Designing a minibinder against a bacterial ArsR family regulator

The surface that the binder covered on this bacterial ArsR family transcriptional regulator was built mostly from helices, with contributions from a strand and nearby loops. Aliphatic and aromatic side chains made up much of it, with polar and charged residues scattered among them. The binder, a 94-residue minibinder, presented two helices to this surface.

Target sequence: MIEKVIQALSEPKRREILQLVYEKELTSSSIASNFEISAPAISQHLKVLEGAGLVIVRKEGTKRYYGFKKEGFAELKQFIDHF

Starting binder sequence: NNLNFLGGGGTSVEVRIERLEERITLTNIMIFYPHLQLYDLRERLKKLENGDDGDEEEIEQIRIDIEKLEKKEAYLEALRKELREELREVEAQQ

Folding the sequences together gives this model.
């Protein structure tokens, strides 16, 4: 669990995506437009974040919305609190 | 190549660089989440201080939590600064 979280957060772009979706859900295309990188590149980052349990995916019609999953940070928070 | 047995000076420097970069990355990860927590706490504090019915006990606890996180963040930022300086020094050996 924590190893996946650490690996997911090692890439600065994934940290930026998390910050972007912290307060509101966004589609992958909306996320990509904020970083001027390709939709496939964003989709790859989101797959890593979802696999690490750091984003929530909500389906609405044919669209997938990505939001921040605070529960995914529980182990990291515990590690930092005791560091 | 017989000179490699002398401890591979270039590879030793390369390994040190990689380890320092890994430690800097870990430090960036450890700073990331407290930074978000501070954002939440500061926004919560603003709402309570601007509200008519702010809970004084909750406000005080939030200030305590903010102070603790700020100290942790400052420690981690200082560590990152030290690691970045060491990295620059090791890179200058190339």
């Amino acid at each position: 669990m924590i190893e996946k979280v650490i690996q997911a957060l090692s890439e600065p772009k994934r940290r930026e995506i998390l910050q972007l979706v912290y307060e509101k859900e966004l589609t992958s295309s909306s996320i990509a437009s904020n970083f001027e990188i390709s939709a496939p590149a964003i989709s790859q980052h989101l797959k890593v974040l979802e696999g690490a349990g750091l984003v929530i995916v909500r389906k609405e019609g044919t669209k997938r919305y990505y939001g921040f999953k605070k529960e995914g940070f529980a182990e990291l928070k515990q590690f930092i609190d005791h560091f | 190549n017989n000179l490699n047995f002398l401890g591979g000076g270039g590879t030793s420097v390369e390994v040190r660089i990689e380890r320092l970069e890994e430690r800097i990355t870990l430090t960036n990860i450890m700073i990331f989440y407290p930074h978000l927590q501070l954002y939440d706490l500061r926004e919560r504090l603003k709402k309570l201080e601007n509200g008519d019915d702010g809970d004084e006990e909750e406000i005080e606890q939030i200030r305590i939590d903010i102070e603790k996180l700020e100290k942790k963040e400052a420690y981690l930022e200082a560590l990152r600064k030290e690691l970045r300086e060491e990295l620059r020094e090791v890179e200058a050996q190339q």

In the starting design, the binder's first helix made most of the contacts, from T25 to D40, while its second helix reached the target's C-terminal end through K72, Y75 and L76. Each round applied one or more edits to the best design so far, called the current lead. Every structure described here, and every gain, loss or lack of change, was estimated by computation rather than measured.

Round 1 combined I29V and H35R, and the modelled interface improved. On the binder's first helix, I29 had rested against target I6, L9, S10 and L76. The smaller valine kept the hydrophobic partners and gave up polar S10, while binder L26 gained contact with target I6 and binder K72 with target I80. H35 had only grazed target Q19, and the arginine found no lasting partner. A better fit at position 29 was plausible, but neither edit was tested alone. Both were carried forward in the current lead.

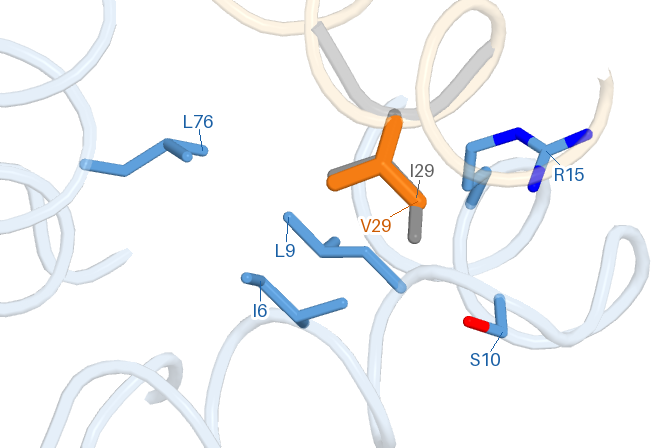
I29V beside target I6, L9, S10 and L76, with the old side chain in gray, the new one in orange and target residues in blue. Here and below, any dashes link polar atoms that lie close in one sampled model; the text follows the consensus of the predictions, so the two can differ.

In round 2, Y33F and Q37E together made the modelled interface deteriorate sharply. Binder Y33, on the first helix, had lain against target F68, F73 and K77, and phenylalanine retained only F73 and K77. E37 formed a salt bridge with target K77, which the glutamine had hardly reached. However, the binder shifted, separating its K72 from target I80 and its Y75 from target F83. The new charge pair apparently could not offset these losses, and both edits were dropped.

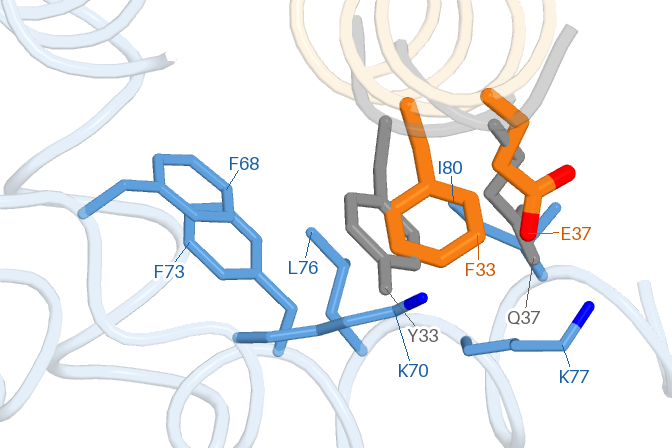
Y33F and Q37E near target F68, F73, K77 and I80.

Round 3 tried L36M, with a large deterioration of the modelled interface. The binder's leucine had sat against target Y22 and F68, whereas methionine touched only Y22. Binder F32 picked up F68, but binder K72 lost its hydrogen bond to the backbone of target F83. A branched side chain probably filled the space by these aromatic rings better than a flexible, unbranched one. Leucine stayed.

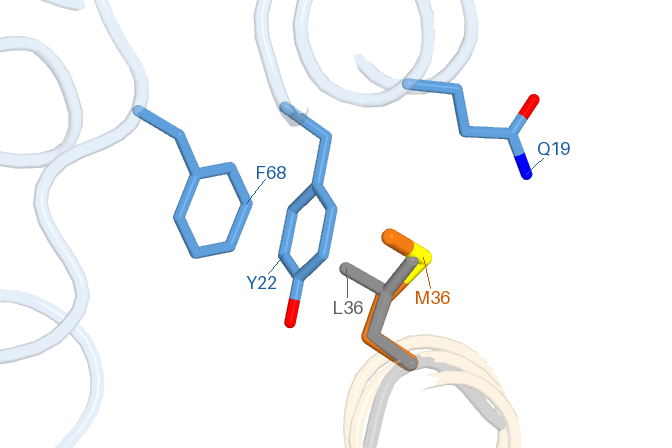
L36M beside target Q19, Y22 and F68.

The edits in round 4 were F32D and Y39Q. The modelled interface deteriorated severely, and the binder could no longer be placed reliably. Its F32 had nestled among target L9, R15, L18, Q19 and F73, while its Y39, further along the same helix, had leaned on target Y22 and E23 and hydrogen-bonded to E23. Removing both rings and putting a charge beside hydrophobic residues was likely costly, though the share of each edit was unknown.

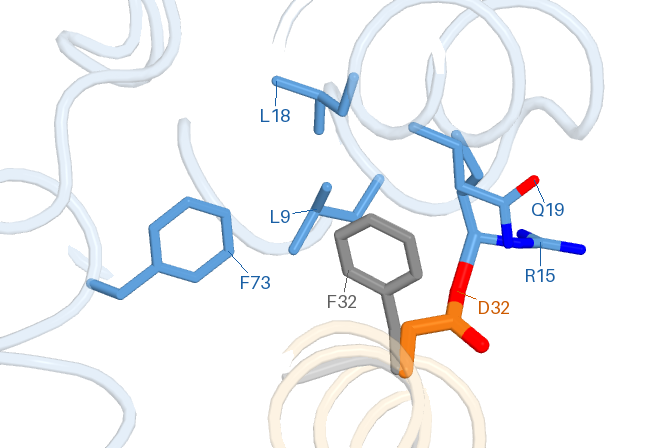
F32D among target L9, R15, L18, Q19 and F73.

With F32Y alone in round 5, the modelled interface deteriorated markedly. Tyrosine kept most of the phenylalanine's partners but lost target Q19. Binder D40 also stopped resting against target Y22, although binder Y33 gained target L76. These modest changes hardly explained so large an effect. The site may have had neither room nor a suitable partner for the added hydroxyl, and F32 was retained.

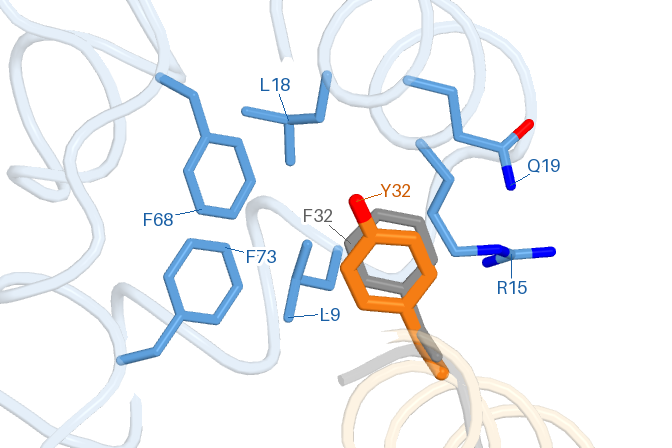
F32Y among target L9, R15, L18, Q19 and F73.

Round 6 made the edit K72V on the second helix, and the modelled interface deteriorated greatly. The binder's lysine had lain against target I80 and donated hydrogen bonds to the backbone of I80 and F83. Valine made no stable contact. Carbonyl groups at the end of a helix are natural partners for a lysine amino group, and valine offered neither the reach nor the donor. The edit was discarded.

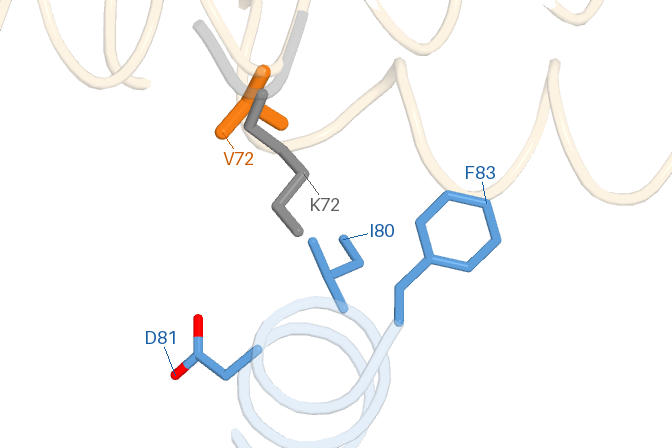
K72V near target I80, D81 and F83.

Y33G and K46S followed in round 7, where the modelled interface deteriorated so far that no dependable binding arrangement emerged. Glycine removed the ring that had met target F68, F73 and K77, and it also tends to destabilize helices. Binder K46, later in the first helix, had made no persistent target contact. Position 33 was therefore the likelier cause, although the pairing left this unproven.

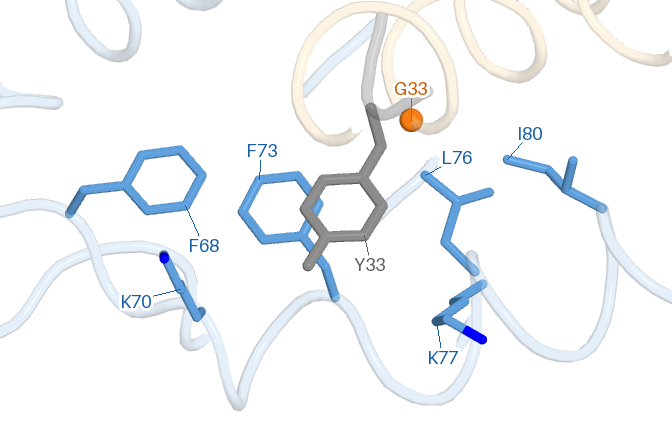
Y33G laid onto the earlier design's pose, near target F68, F73 and K77.

Round 8 paired V29T with D40R. Severe deterioration of the modelled interface followed, leaving the binder's position uncertain. Threonine resembles valine in shape, but brought a hydroxyl to the position facing target I6, L9 and L76. Binder D40 had rested on and hydrogen-bonded to target Y22 and formed a salt bridge with target K70, so arginine put a positive charge where a negative one had been paired. Either edit could have been responsible, and neither was kept.

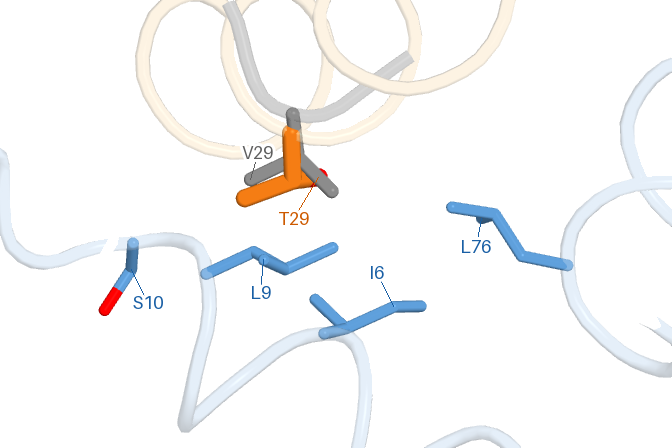
V29T beside target I6, L9, S10 and L76.

After T25N in round 9, the modelled interface was essentially unchanged. On the first helix, binder T25 had touched target S10, and asparagine preserved that contact while adding a hydrogen bond. Elsewhere, binder D40 came close to the similarly charged target E23. That repulsion may have offset the gain, or the new bond may have been worth little in competition with water. The current lead kept T25.

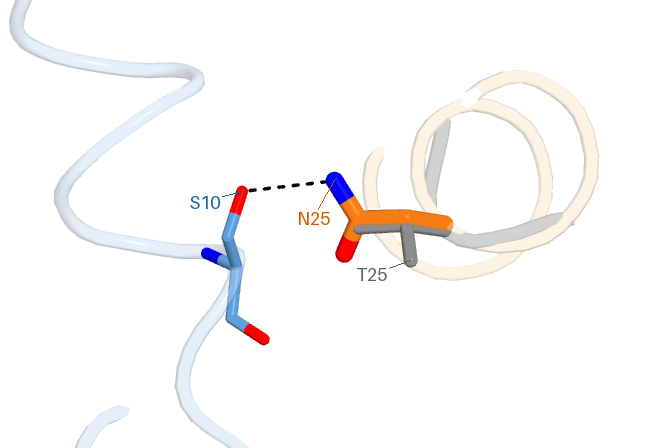
T25N beside target S10.

Round 10 tested Y33H, and the modelled interface deteriorated steeply. Histidine kept target F73 and K77 and gained I80, but lost F68, while binder P34 lost its contact with I80. Since this edit came alone, it showed that position 33 was sensitive in its own right. With phenylalanine and glycine also appearing in poorer designs, the full length of tyrosine seemed useful here, and it was retained.

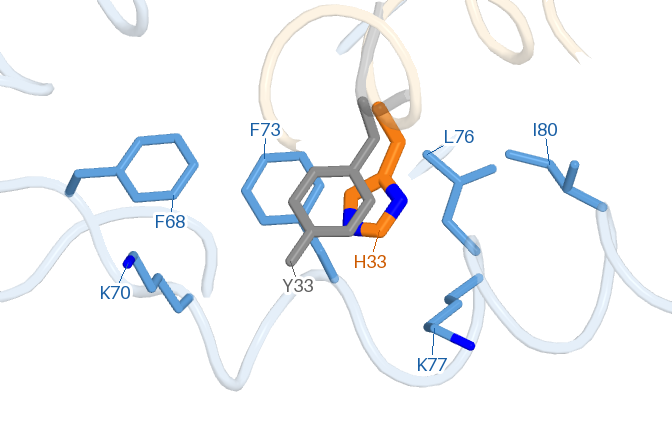
Y33H near target F68, F73, K77 and I80.

In round 11, M30D and L36R caused a drastic deterioration of the modelled interface, with no trustworthy placement of the binder. Its M30 had fitted against target F79, I80 and F83, and its L36 against target Y22 and F68. Both edits put charges onto largely nonpolar patches, where shedding water would presumably have been expensive. Their separate effects were unresolved, and the current lead stood.

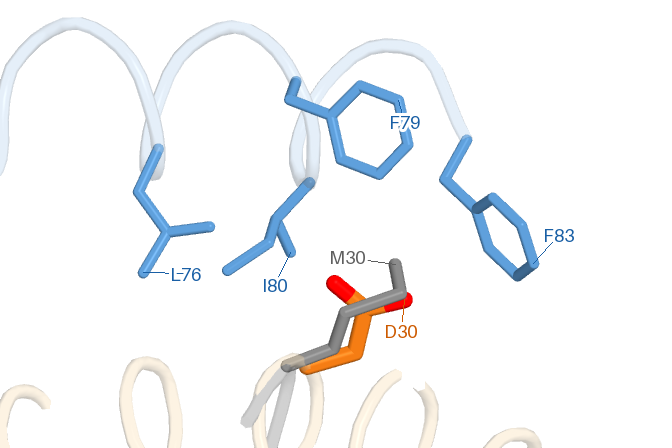
M30D laid onto the earlier design's pose, near target L76, F79, I80 and F83.

Round 12 introduced N28S and F32L, and the modelled interface deteriorated heavily. Binder position 28 only brushed target R15, as either asparagine or serine. Leucine at 32 held target L9, Q19 and F73 but lost R15 and L18. Binder Y33 and L36 gained target I80 and F73, respectively, yet binder L26 and V29 parted from target I6, and binder M30 from target F79. Leucine probably could not fill the ring's space, though N28S may have contributed. Both edits were set aside.

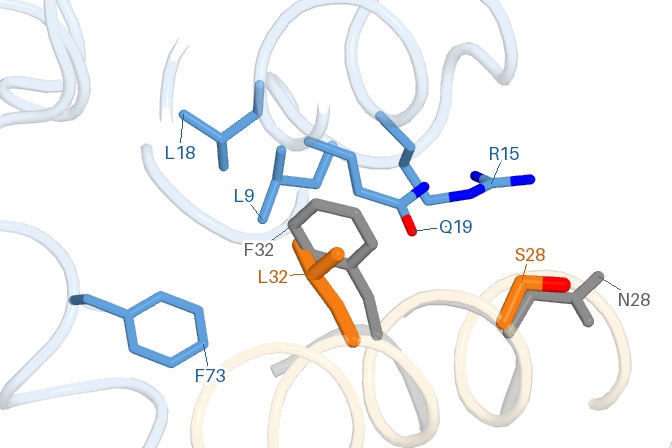
F32L and N28S near target L9, R15, L18, Q19 and F73.

The second helix received Y75S and L76R in round 13, and the modelled interface deteriorated substantially. Binder Y75 and L76 had both pressed against target F83. Serine made no lasting contact, and arginine merely skimmed target I80 and F83. On the first helix, L26 and V29 lost target I6, and M30 lost target F79. This suggested that covering F83 helped seat the whole binder, and the original pair stayed.

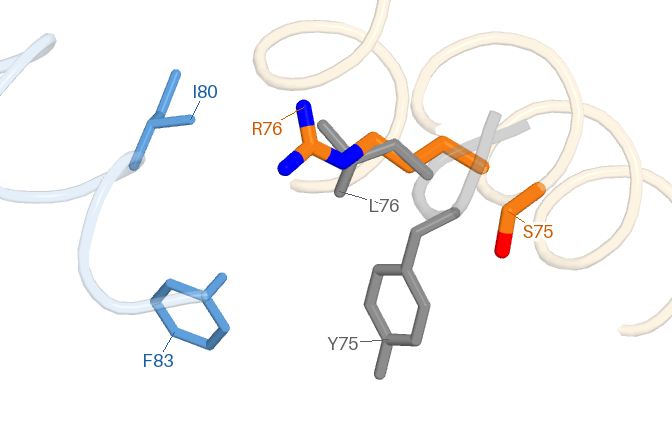
L76R and Y75S near target I80 and F83.

K72F, in round 14, made the modelled interface deteriorate strongly. Phenylalanine still touched target I80 but could not form the lysine's hydrogen bonds to the target backbone. Binder L26 gained target F79, while binder M30, P34 and Y75 lost target F79, I80 and F83, respectively. Taken with K72V, this implied that hydrophobic contact could not replace the lysine's amino group, so K72 remained.

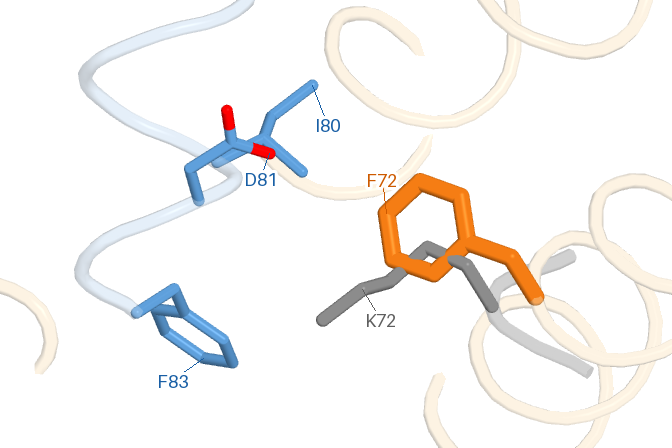
K72F near target I80, D81 and F83.

Round 15 made the edit P34I, and the modelled interface improved. Like proline, isoleucine rested on target I80, and neighbouring binder Y33 gained target L76 and I80. Binder K72 traded its backbone hydrogen bond with target F83 for one with D81 and no longer lay against the I80 side chain, while binder F32 lost target F73. Isoleucine restores the backbone NH that proline lacks, so it may have regularized the first helix as well as offering a larger hydrophobic surface. This design became the current lead.

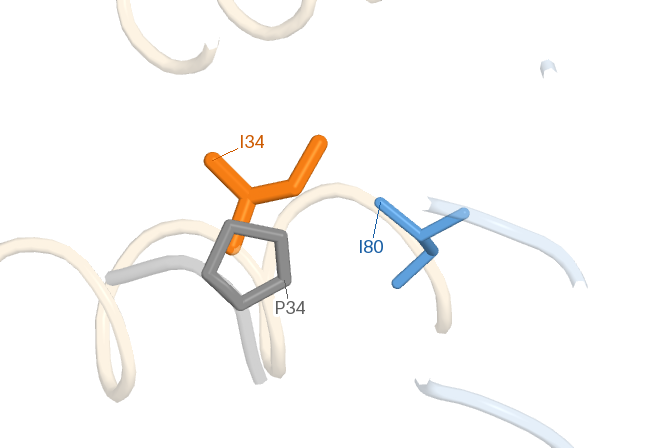
P34I beside target I80.

Round 16 brought D65K, which left the modelled interface about the same. Neither residue at this second-helix position maintained contact with the target, which probably explained why reversing the charge mattered so little. Binder K72 regained its hydrogen bond to the backbone of target F83, without evident benefit. The edit was not carried forward.

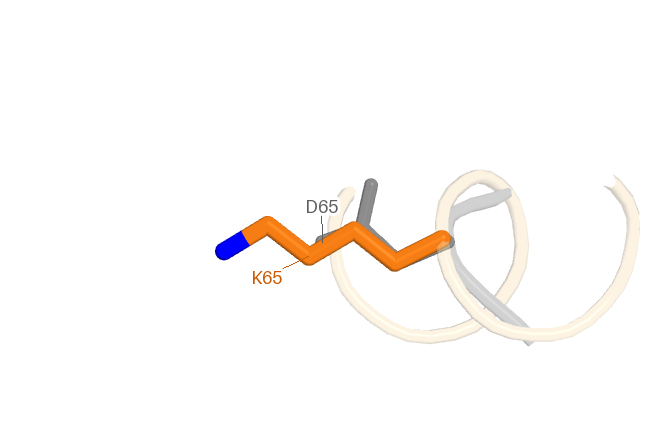
D65K on the binder, with no target residue close enough to be drawn.

The best design overall was that of round 15, carrying I29V, H35R and P34I. Its modelled interface was greatly improved over the start and was predicted with confidence.

Final binder sequence: NNLNFLGGGGTSVEVRIERLEERITLTNVMIFYIRLQLYDLRERLKKLENGDDGDEEEIEQIRIDIEKLEKKEAYLEALRKELREELREVEAQQ

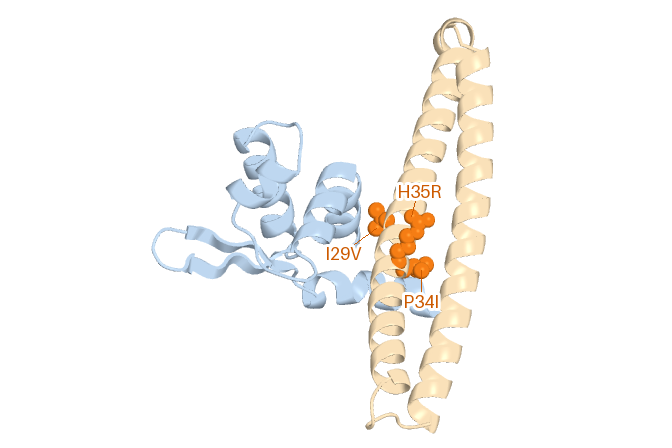
The whole final complex, with the target in pale blue, the binder in pale orange and side chains that differ from the start as orange spheres.

For this target, the predictions favored a closely fitted hydrophobic face on the binder's first helix. They supported phenylalanine at 32 against target L9, R15, L18 and Q19, tyrosine at 33 against target F73, L76, K77 and I80, and leucine at 36 against target Y22 and F68. Isoleucine was preferred to proline at 34, beside target I80. On the second helix, lysine at 72 was favored for hydrogen bonding to the target's C-terminal backbone.

Evidence from paired edits also favored a small nonpolar residue at binder position 29, methionine at 30, Y39 and D40 facing target Y22, E23 and K70, and bulky hydrophobic side chains at 75 and 76 over target F83. Binder positions 25 and 65 tolerated the replacements tried. The predictions argued against charges on the hydrophobic face, against nonpolar replacements for K72, and against even conservative substitutions at 32, 33 and 36.